# Side-chain swaps in a nanobody against a Streptomyces recombinase

The target is a resolvase/invertase-type recombinase catalytic domain-containing protein from Streptomyces, possibly just one domain of it: MTRTSTPAVLYICASRSQDVPGVAHERAVQEGRDFAVKNGLRIVAEIVDRYGEPVPQRRAGWLRVREMAEQGEAEVVITRWPNALSPVSEFRHPELDHLGRHGAQLFFSWAPLSAMAGGGGAR

The starting binder is a nanobody (VHH): QLQLVESGGGLVQAGGSMRLSCAASRNIRLYLMGWHRQAPGKQRELVAKIVLALTDYADSVKGRFTISRDNTKNTVYLQMNSLKVEDTAVYYCAAARYGEGFSYWGQGTQVTVSS

Predicted structure:
Amino acid sequence: MTRTSTPAVLYICASRSQDVPGVAHERAVQEGRDFAVKNGLRIVAEIVDRYGEPVPQRRAGWLRVREMAEQGEAEVVITRWPNALSPVSEFRHPELDHLGRHGAQLFFSWAPLSAMAGGGGAR
Amino acid sequence: QLQLVESGGGLVQAGGSMRLSCAASRNIRLYLMGWHRQAPGKQRELVAKIVLALTDYADSVKGRFTISRDNTKNTVYLQMNSLKVEDTAVYYCAAARYGEGFSYWGQGTQVTVSS
């Protein structure tokens, strides 16, 4: 293959208790796929967890995302916004660090670039 | 380590255009790339940044400057149009891994805008 697209995982963890089940999921899928197309990313897996467990490592889907990063199968993880990973920043940071150690990076499909780290150290 | 080399600077009249290039020594696809500038006696300021296809600009250059990249050449560009005397500065290409500050810097290229 010539210049191949960067392999990415689309990770979806949508609220189930307050939303019509299809609406939040469909929006997350659409936004994530649009993000991948815009940025030349190749989605190699779409992984879904139900929202409710704030600790990412207690979710089966997220454990699969971690494994894919560890094995070099994904270099990008796309999720809609920070709460899809966890509403608690202390639970997000270790996951971002873990991805980084394995050469992967997480991007939010809704976020403006101004919210991304660069000179500020935010995660 | 990642090396960055700027080119394309020089002297240009106000109202003119100039394109800066930043060649990287390795794949920069997932790096946050930025153009900074430093005018004499001023602090270095971020002018434009790009990661993947996402771009952002300082207010002072919006609508006049465009950052872009060519992944096949590992090169980032800054197209500068409608140049003003206050755009006179040394322009630096910089790179950051996501979640880190800008830690890779080029040598800088002088841009001088004459009235």

Residues are numbered sequentially along each chain, not by an antibody scheme. Every structure and outcome here is a computational prediction, and none comes from an assay.

## The site

The nanobody's CDR2 covers a hydrophobic patch formed by target F35, F107 and L113, using V51, L52 and L54. The backbone of binder A53 hydrogen-bonds to target N39. In CDR1, R29 hydrogen-bonds to target T6, while L30 rests against target E75 and V76 and bonds through its backbone to target Q105. From CDR3, Y98 also leans on Q105.

Each candidate is built on and compared with the current lead, the best design so far.

## Candidate 1: Y98->E/G101->S

Swapping Y98->E/G101->S is predicted to impair binding, so the start remains the current lead. Binder Y98 lies against target Q105, while G101 only grazes target G118 and G119. The variant cannot be placed reliably. Trading a ring for a charge is a plausible cost, but the swaps are not separated.

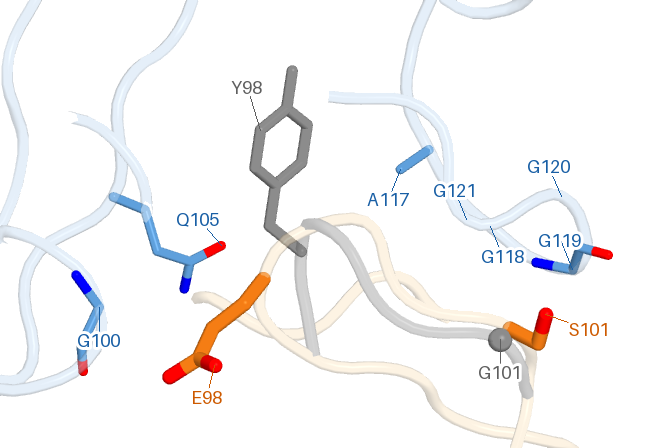
Y98->E/G101->S laid onto the earlier pose near target Q105, G118 and G119, with old side chains gray, new ones orange and target residues blue. These views use one predicted model apiece and draw its polar contacts as dashes; the discussion ignores those that don't recur across predictions.

## Candidate 2: R29->N/Y98->A

R29->N/Y98->A is predicted to be very harmful and is dropped. No dependable model of the complex emerges. Both swaps shorten contacting side chains, so the binder may lose its reach to target T6 and Q105.

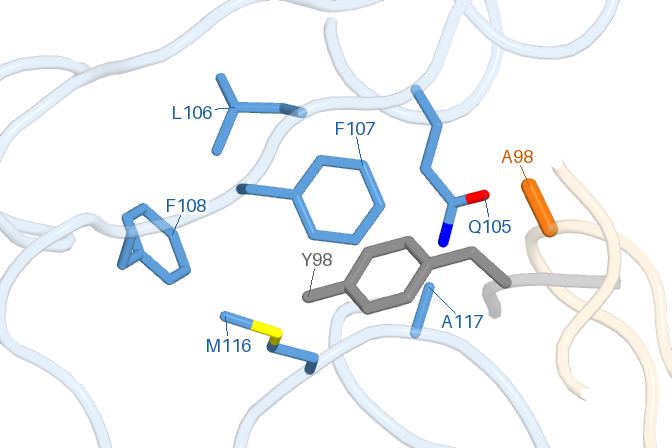
Y98->A beside target Q105, F107 and M116.

## Candidate 3: V51->Y/G99->S

With V51->Y/G99->S, binding is predicted to be greatly impaired, and neither swap is kept. Binder V51 nestles against target F107 and L113, whereas G99 hardly meets the target. Tyrosine may be too bulky for valine's place, though the new arrangement is too uncertain to show this.

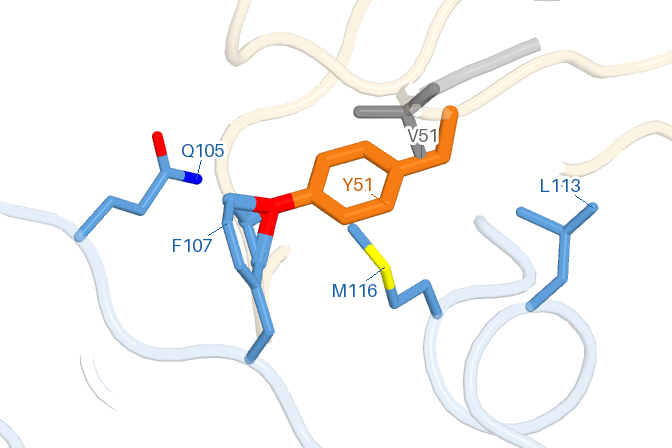
V51->Y near target F107, L113 and M116.

## Candidate 4: R29->Q/Y98->M

The pair R29->Q/Y98->M is predicted to be harmful, and the current lead stands. Glutamine can hydrogen-bond and methionine can pack, but the charge near target T6 and the flat ring against target Q105 are gone. Without a trustworthy pose, the cause stays open.

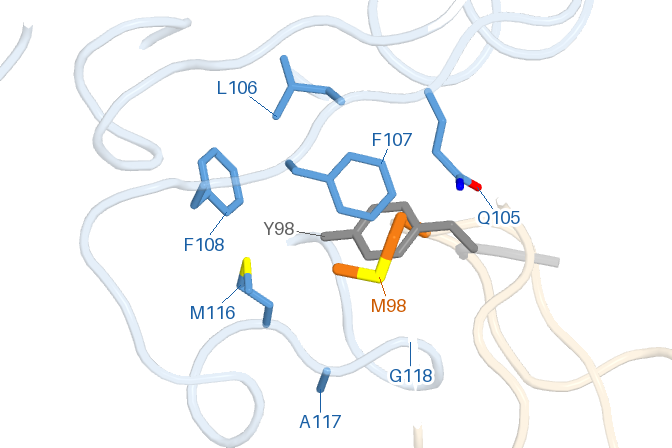
Y98->M near target Q105, F107 and M116.

## Candidate 5: L54->M

L54->M is predicted to improve binding and gives the new current lead. Methionine touches target F35 and L113, just as leucine does. Nearby, binder K49 gains a hydrogen bond to the backbone of target L113, and binder D56 meets target S114. The flexible, unbranched side chain may let CDR2 settle better while keeping the patch covered.

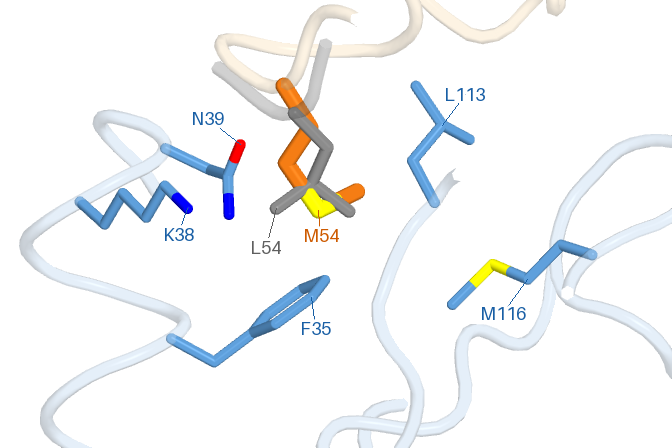
L54->M with target F35, K38 and L113.

## Candidate 6: L52->F

L52->F is predicted to impair binding, so leucine stays. It contacts target F35, N39, L41 and F107, while phenylalanine reaches target V76 but gives up F35. Both side chains are hydrophobic, which suggests that shape matters here more than added surface.

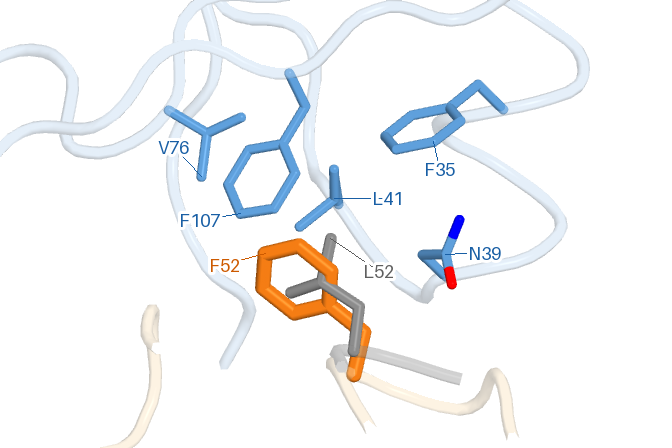
L52->F among target F35, N39, L41, V76 and F107.

## Candidate 7: R97->P/G99->L

R97->P/G99->L is predicted to be helpful, and both swaps join M54 in the current lead. Binder position 97 makes little contact either way. At 99, a barely engaged glycine becomes a leucine lying against target L96, F108 and R123. Binder Y98 also gains a backbone hydrogen bond to target Q105 and contacts with target F107 and M116. Leucine probably buries hydrophobic surface and proline may stiffen the loop, but neither is tested alone.

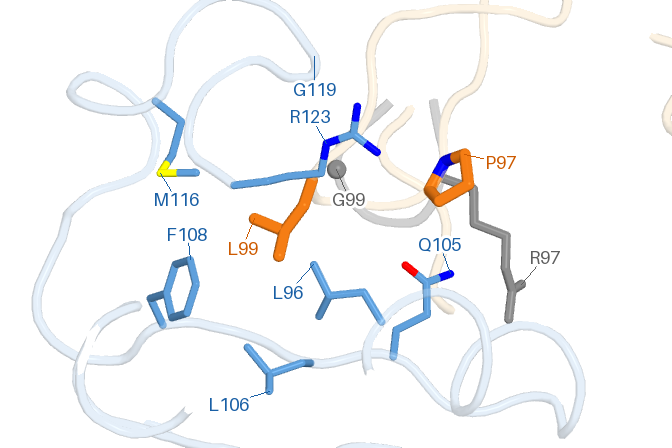
R97->P/G99->L near target L96, Q105, F108 and R123.

## Candidate 8: Y98->D/L99->S

Y98->D/L99->S is predicted to impair binding severely and is discarded. The variant has no reliable placement. Small polar side chains seem unlikely to replace the cover that the old pair gives target L96, F107, F108 and M116.

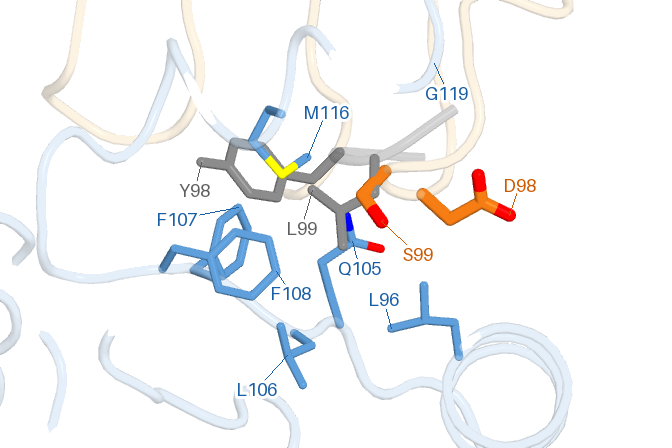
Y98->D/L99->S near target L96, F107, F108 and M116.

## Candidate 9: L99->S/G101->Y

Predicted binding is impaired by L99->S/G101->Y, leaving the current lead in place. Serine loses leucine's contacts with target L96, F108 and R123, and binder position 101 loses its backbone hydrogen bond with target G119. Binder Y98 trades target F107 and M116 for L96 and D97, apparently without making up the difference.

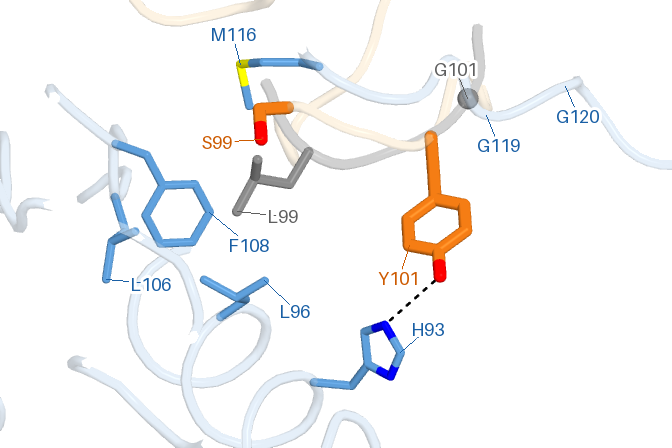
L99->S/G101->Y with target L96, F108 and G119.

## Candidate 10: R29->Y/L30->N

R29->Y/L30->N is predicted to be strongly harmful and is set aside. In the current lead, R29 forms a salt bridge with target E75, and L30 covers target E75 and V76. These contacts give way to hydrogen bonds with the target backbone at N39, E75 and G103. Polar groups must shed water to form such bonds, which may be why they fail to compensate.

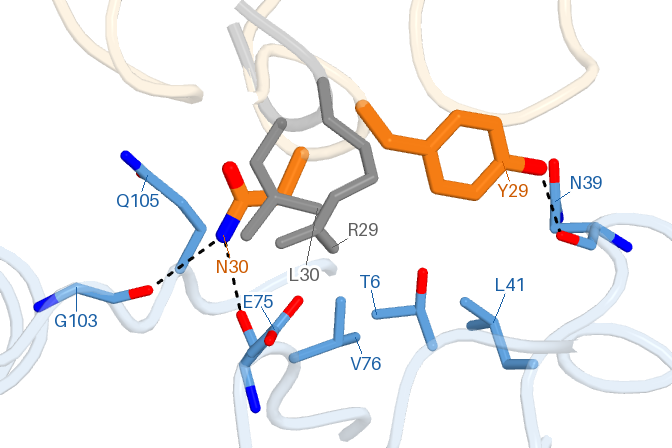
R29->Y/L30->N near target T6, N39, E75 and V76.

## Candidate 11: A53->I/D56->P

Combining A53->I/D56->P is predicted to impair binding greatly, so neither goes forward. Binder position 53 loses its backbone hydrogen bond to target N39, and proline contacts target M116 in place of L113. Binder K49 and M54 also let go of L113, and L52 of target F35. Extra bulk or a constrained backbone may unseat CDR2.

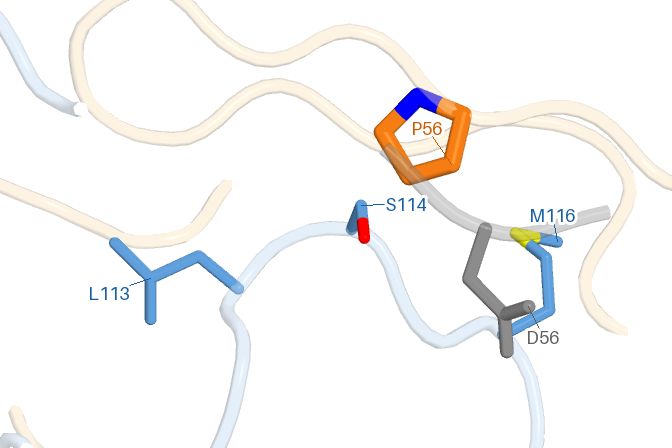
D56->P beside target L113, S114 and M116.

## Candidate 12: L30->V/D56->S

L30->V/D56->S is predicted to be harmful and is not kept. The shorter valine misses target V76 and lacks the backbone hydrogen bond to target Q105. Serine keeps target L113 but loses S114, and binder V51 slips off L113. Reduced reach at either position could be responsible.

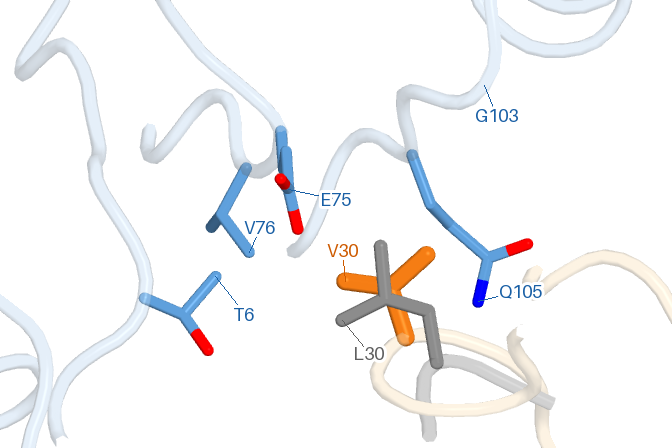
L30->V near target E75, V76 and Q105.

## Candidate 13: L30->S/L52->W

For L30->S/L52->W, the prediction is badly impaired binding, and the current lead holds. The new contacts cannot be modelled with confidence. Serine may leave target V76 uncovered, while tryptophan may crowd the space by target L41 and F107.

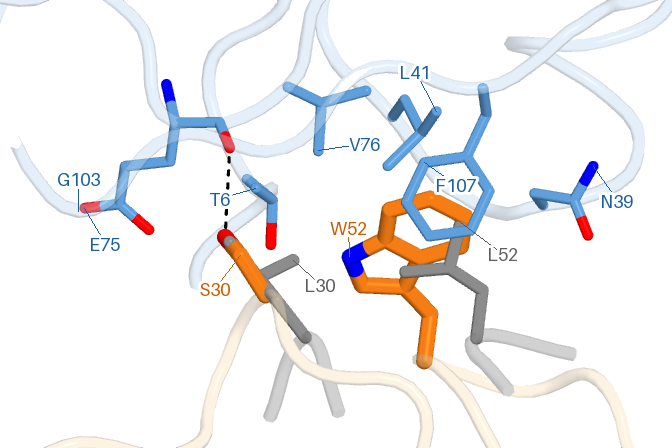
L30->S/L52->W with target L41, E75, V76 and F107.

## Candidate 14: R29->Q

On its own, R29->Q is predicted to impair binding and is rejected. Glutamine keeps the hydrogen bond to target T6 and adds one to target R3, but cannot form the salt bridge with target E75. This single swap suggests that positive charge is worth more here than added hydrogen bonding.

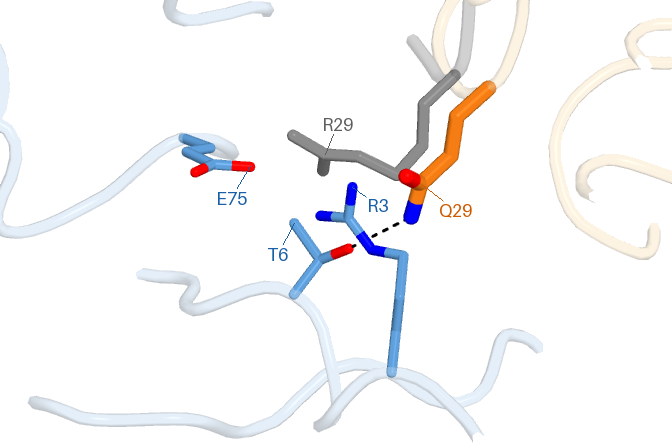
R29->Q with target R3, T6 and E75.

## Candidate 15: L52->K/E100->D

L52->K/E100->D is predicted to be highly harmful and goes no further. No credible pose is available, but lysine would bring a charge among hydrophobic target F35, L41 and F107. The shorter aspartate might also strain the salt bridge that binder E100 makes with target R123.

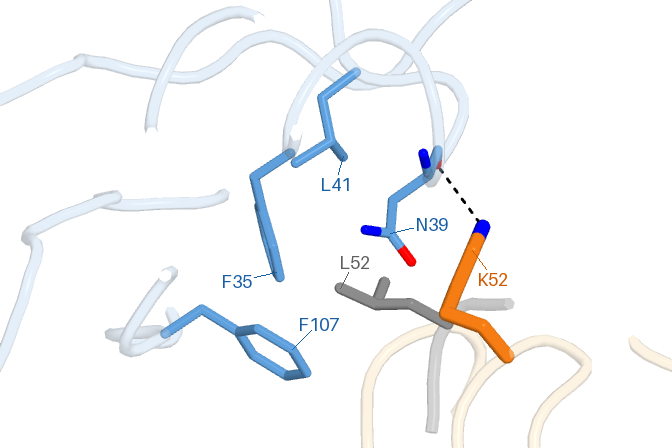
L52->K among target F35, N39, L41 and F107.

## Candidate 16: L32->Y/A53->G

The swaps L32->Y/A53->G are predicted to impair binding sharply, and both are dropped. Tyrosine reaches target F107 and M116, where leucine makes little contact, but glycine loses the backbone hydrogen bond to target N39. The binder shifts, and its Y98 loses both target F107 and the backbone bond to Q105. The new contacts may come at the expense of better ones.

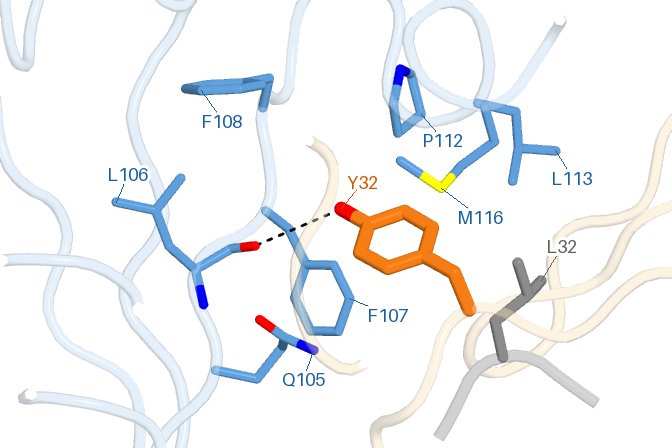
L32->Y near target F107, L113 and M116.

## Candidate 17: Y31->H/D56->V

Y31->H/D56->V is predicted to be harmful, so the current lead is unchanged. Binder position 31 still only brushes target Q105, and valine keeps aspartate's contacts with target L113 and S114. Apart from binder Y98 parting from target M116, the contacts offer little explanation.

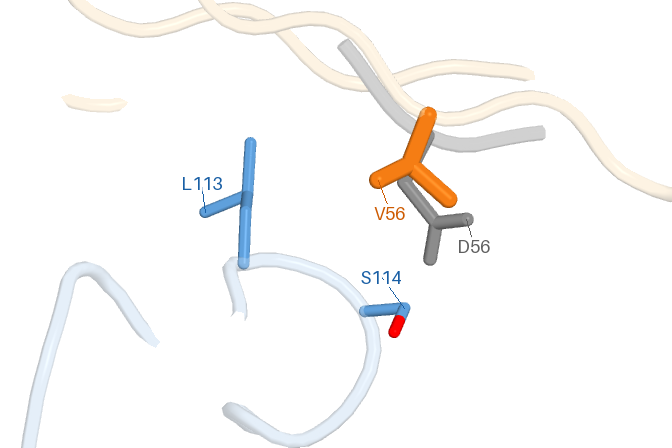
D56->V beside target L113 and S114.

## Candidate 18: R29->K/V51->Q

R29->K/V51->Q is predicted to improve binding and becomes the current lead. Lysine keeps the salt bridge with target E75 without bonding to T6, and glutamine keeps target F107 without touching L113. Binder Y98 rearranges: it gives up F107 and its backbone bond to target Q105, lies against target G100 and Q105, and hydrogen-bonds to the backbone of target L106. These mixed changes do not clearly explain the gain, and neither swap can be credited alone.

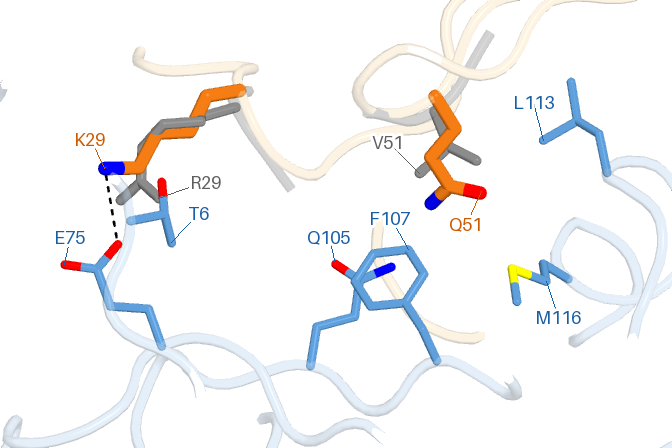
R29->K/V51->Q with target T6, E75, F107 and L113.

## Candidate 19: L52->Y/Y98->R

L52->Y/Y98->R is predicted to be very harmful and is not adopted. Its binding geometry is unresolved. Tyrosine may fit poorly by target F35, as phenylalanine seems to, and arginine removes the ring that rests on target G100 and Q105.

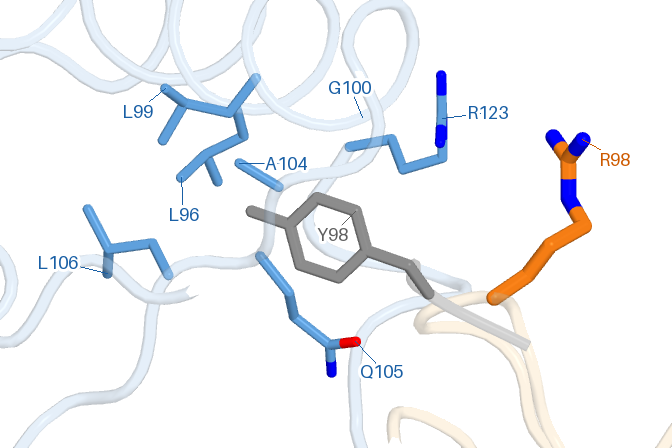
Y98->R laid onto the earlier pose near target G100, Q105 and L106.

## The final design

The best design is candidate 18, carrying R29->K/V51->Q/L54->M/R97->P/G99->L: QLQLVESGGGLVQAGGSMRLSCAASRNIKLYLMGWHRQAPGKQRELVAKIQLAMTDYADSVKGRFTISRDNTKNTVYLQMNSLKVEDTAVYYCAAAPYLEGFSYWGQGTQVTVSS

It is predicted to bind far better than the start, with moderate confidence in the modelled interface.

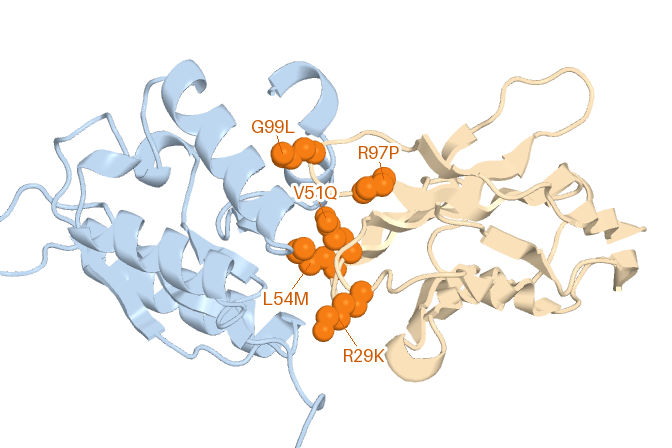
The final complex, with the target pale blue, the binder pale orange and side chains that differ from the start as orange spheres.

## What this target wants from a binder

In CDR1, the predictions favor a positive side chain at 29 to pair with target E75, and leucine at 30 to reach target V76 while its backbone bonds to Q105.

In CDR2, they favor medium-sized hydrophobic residues over target F35, L41, F107 and L113: leucine at 52 and methionine at 54. Alanine at 53 preserves the backbone bond to target N39, and position 51 accommodates valine or glutamine.

In CDR3, they favor tyrosine at 98 against target Q105 and leucine at 99 against target L96, the latter introduced together with proline at 97.

The clearest things to avoid are a ring at binder position 52 and loss of charge at 29, each supported by a single swap. Candidates that replace binder L30, A53, D56 or Y98, or put tyrosine at 51, lysine at 52 or serine at 99, are also predicted to bind worse, though that evidence comes only from paired swaps.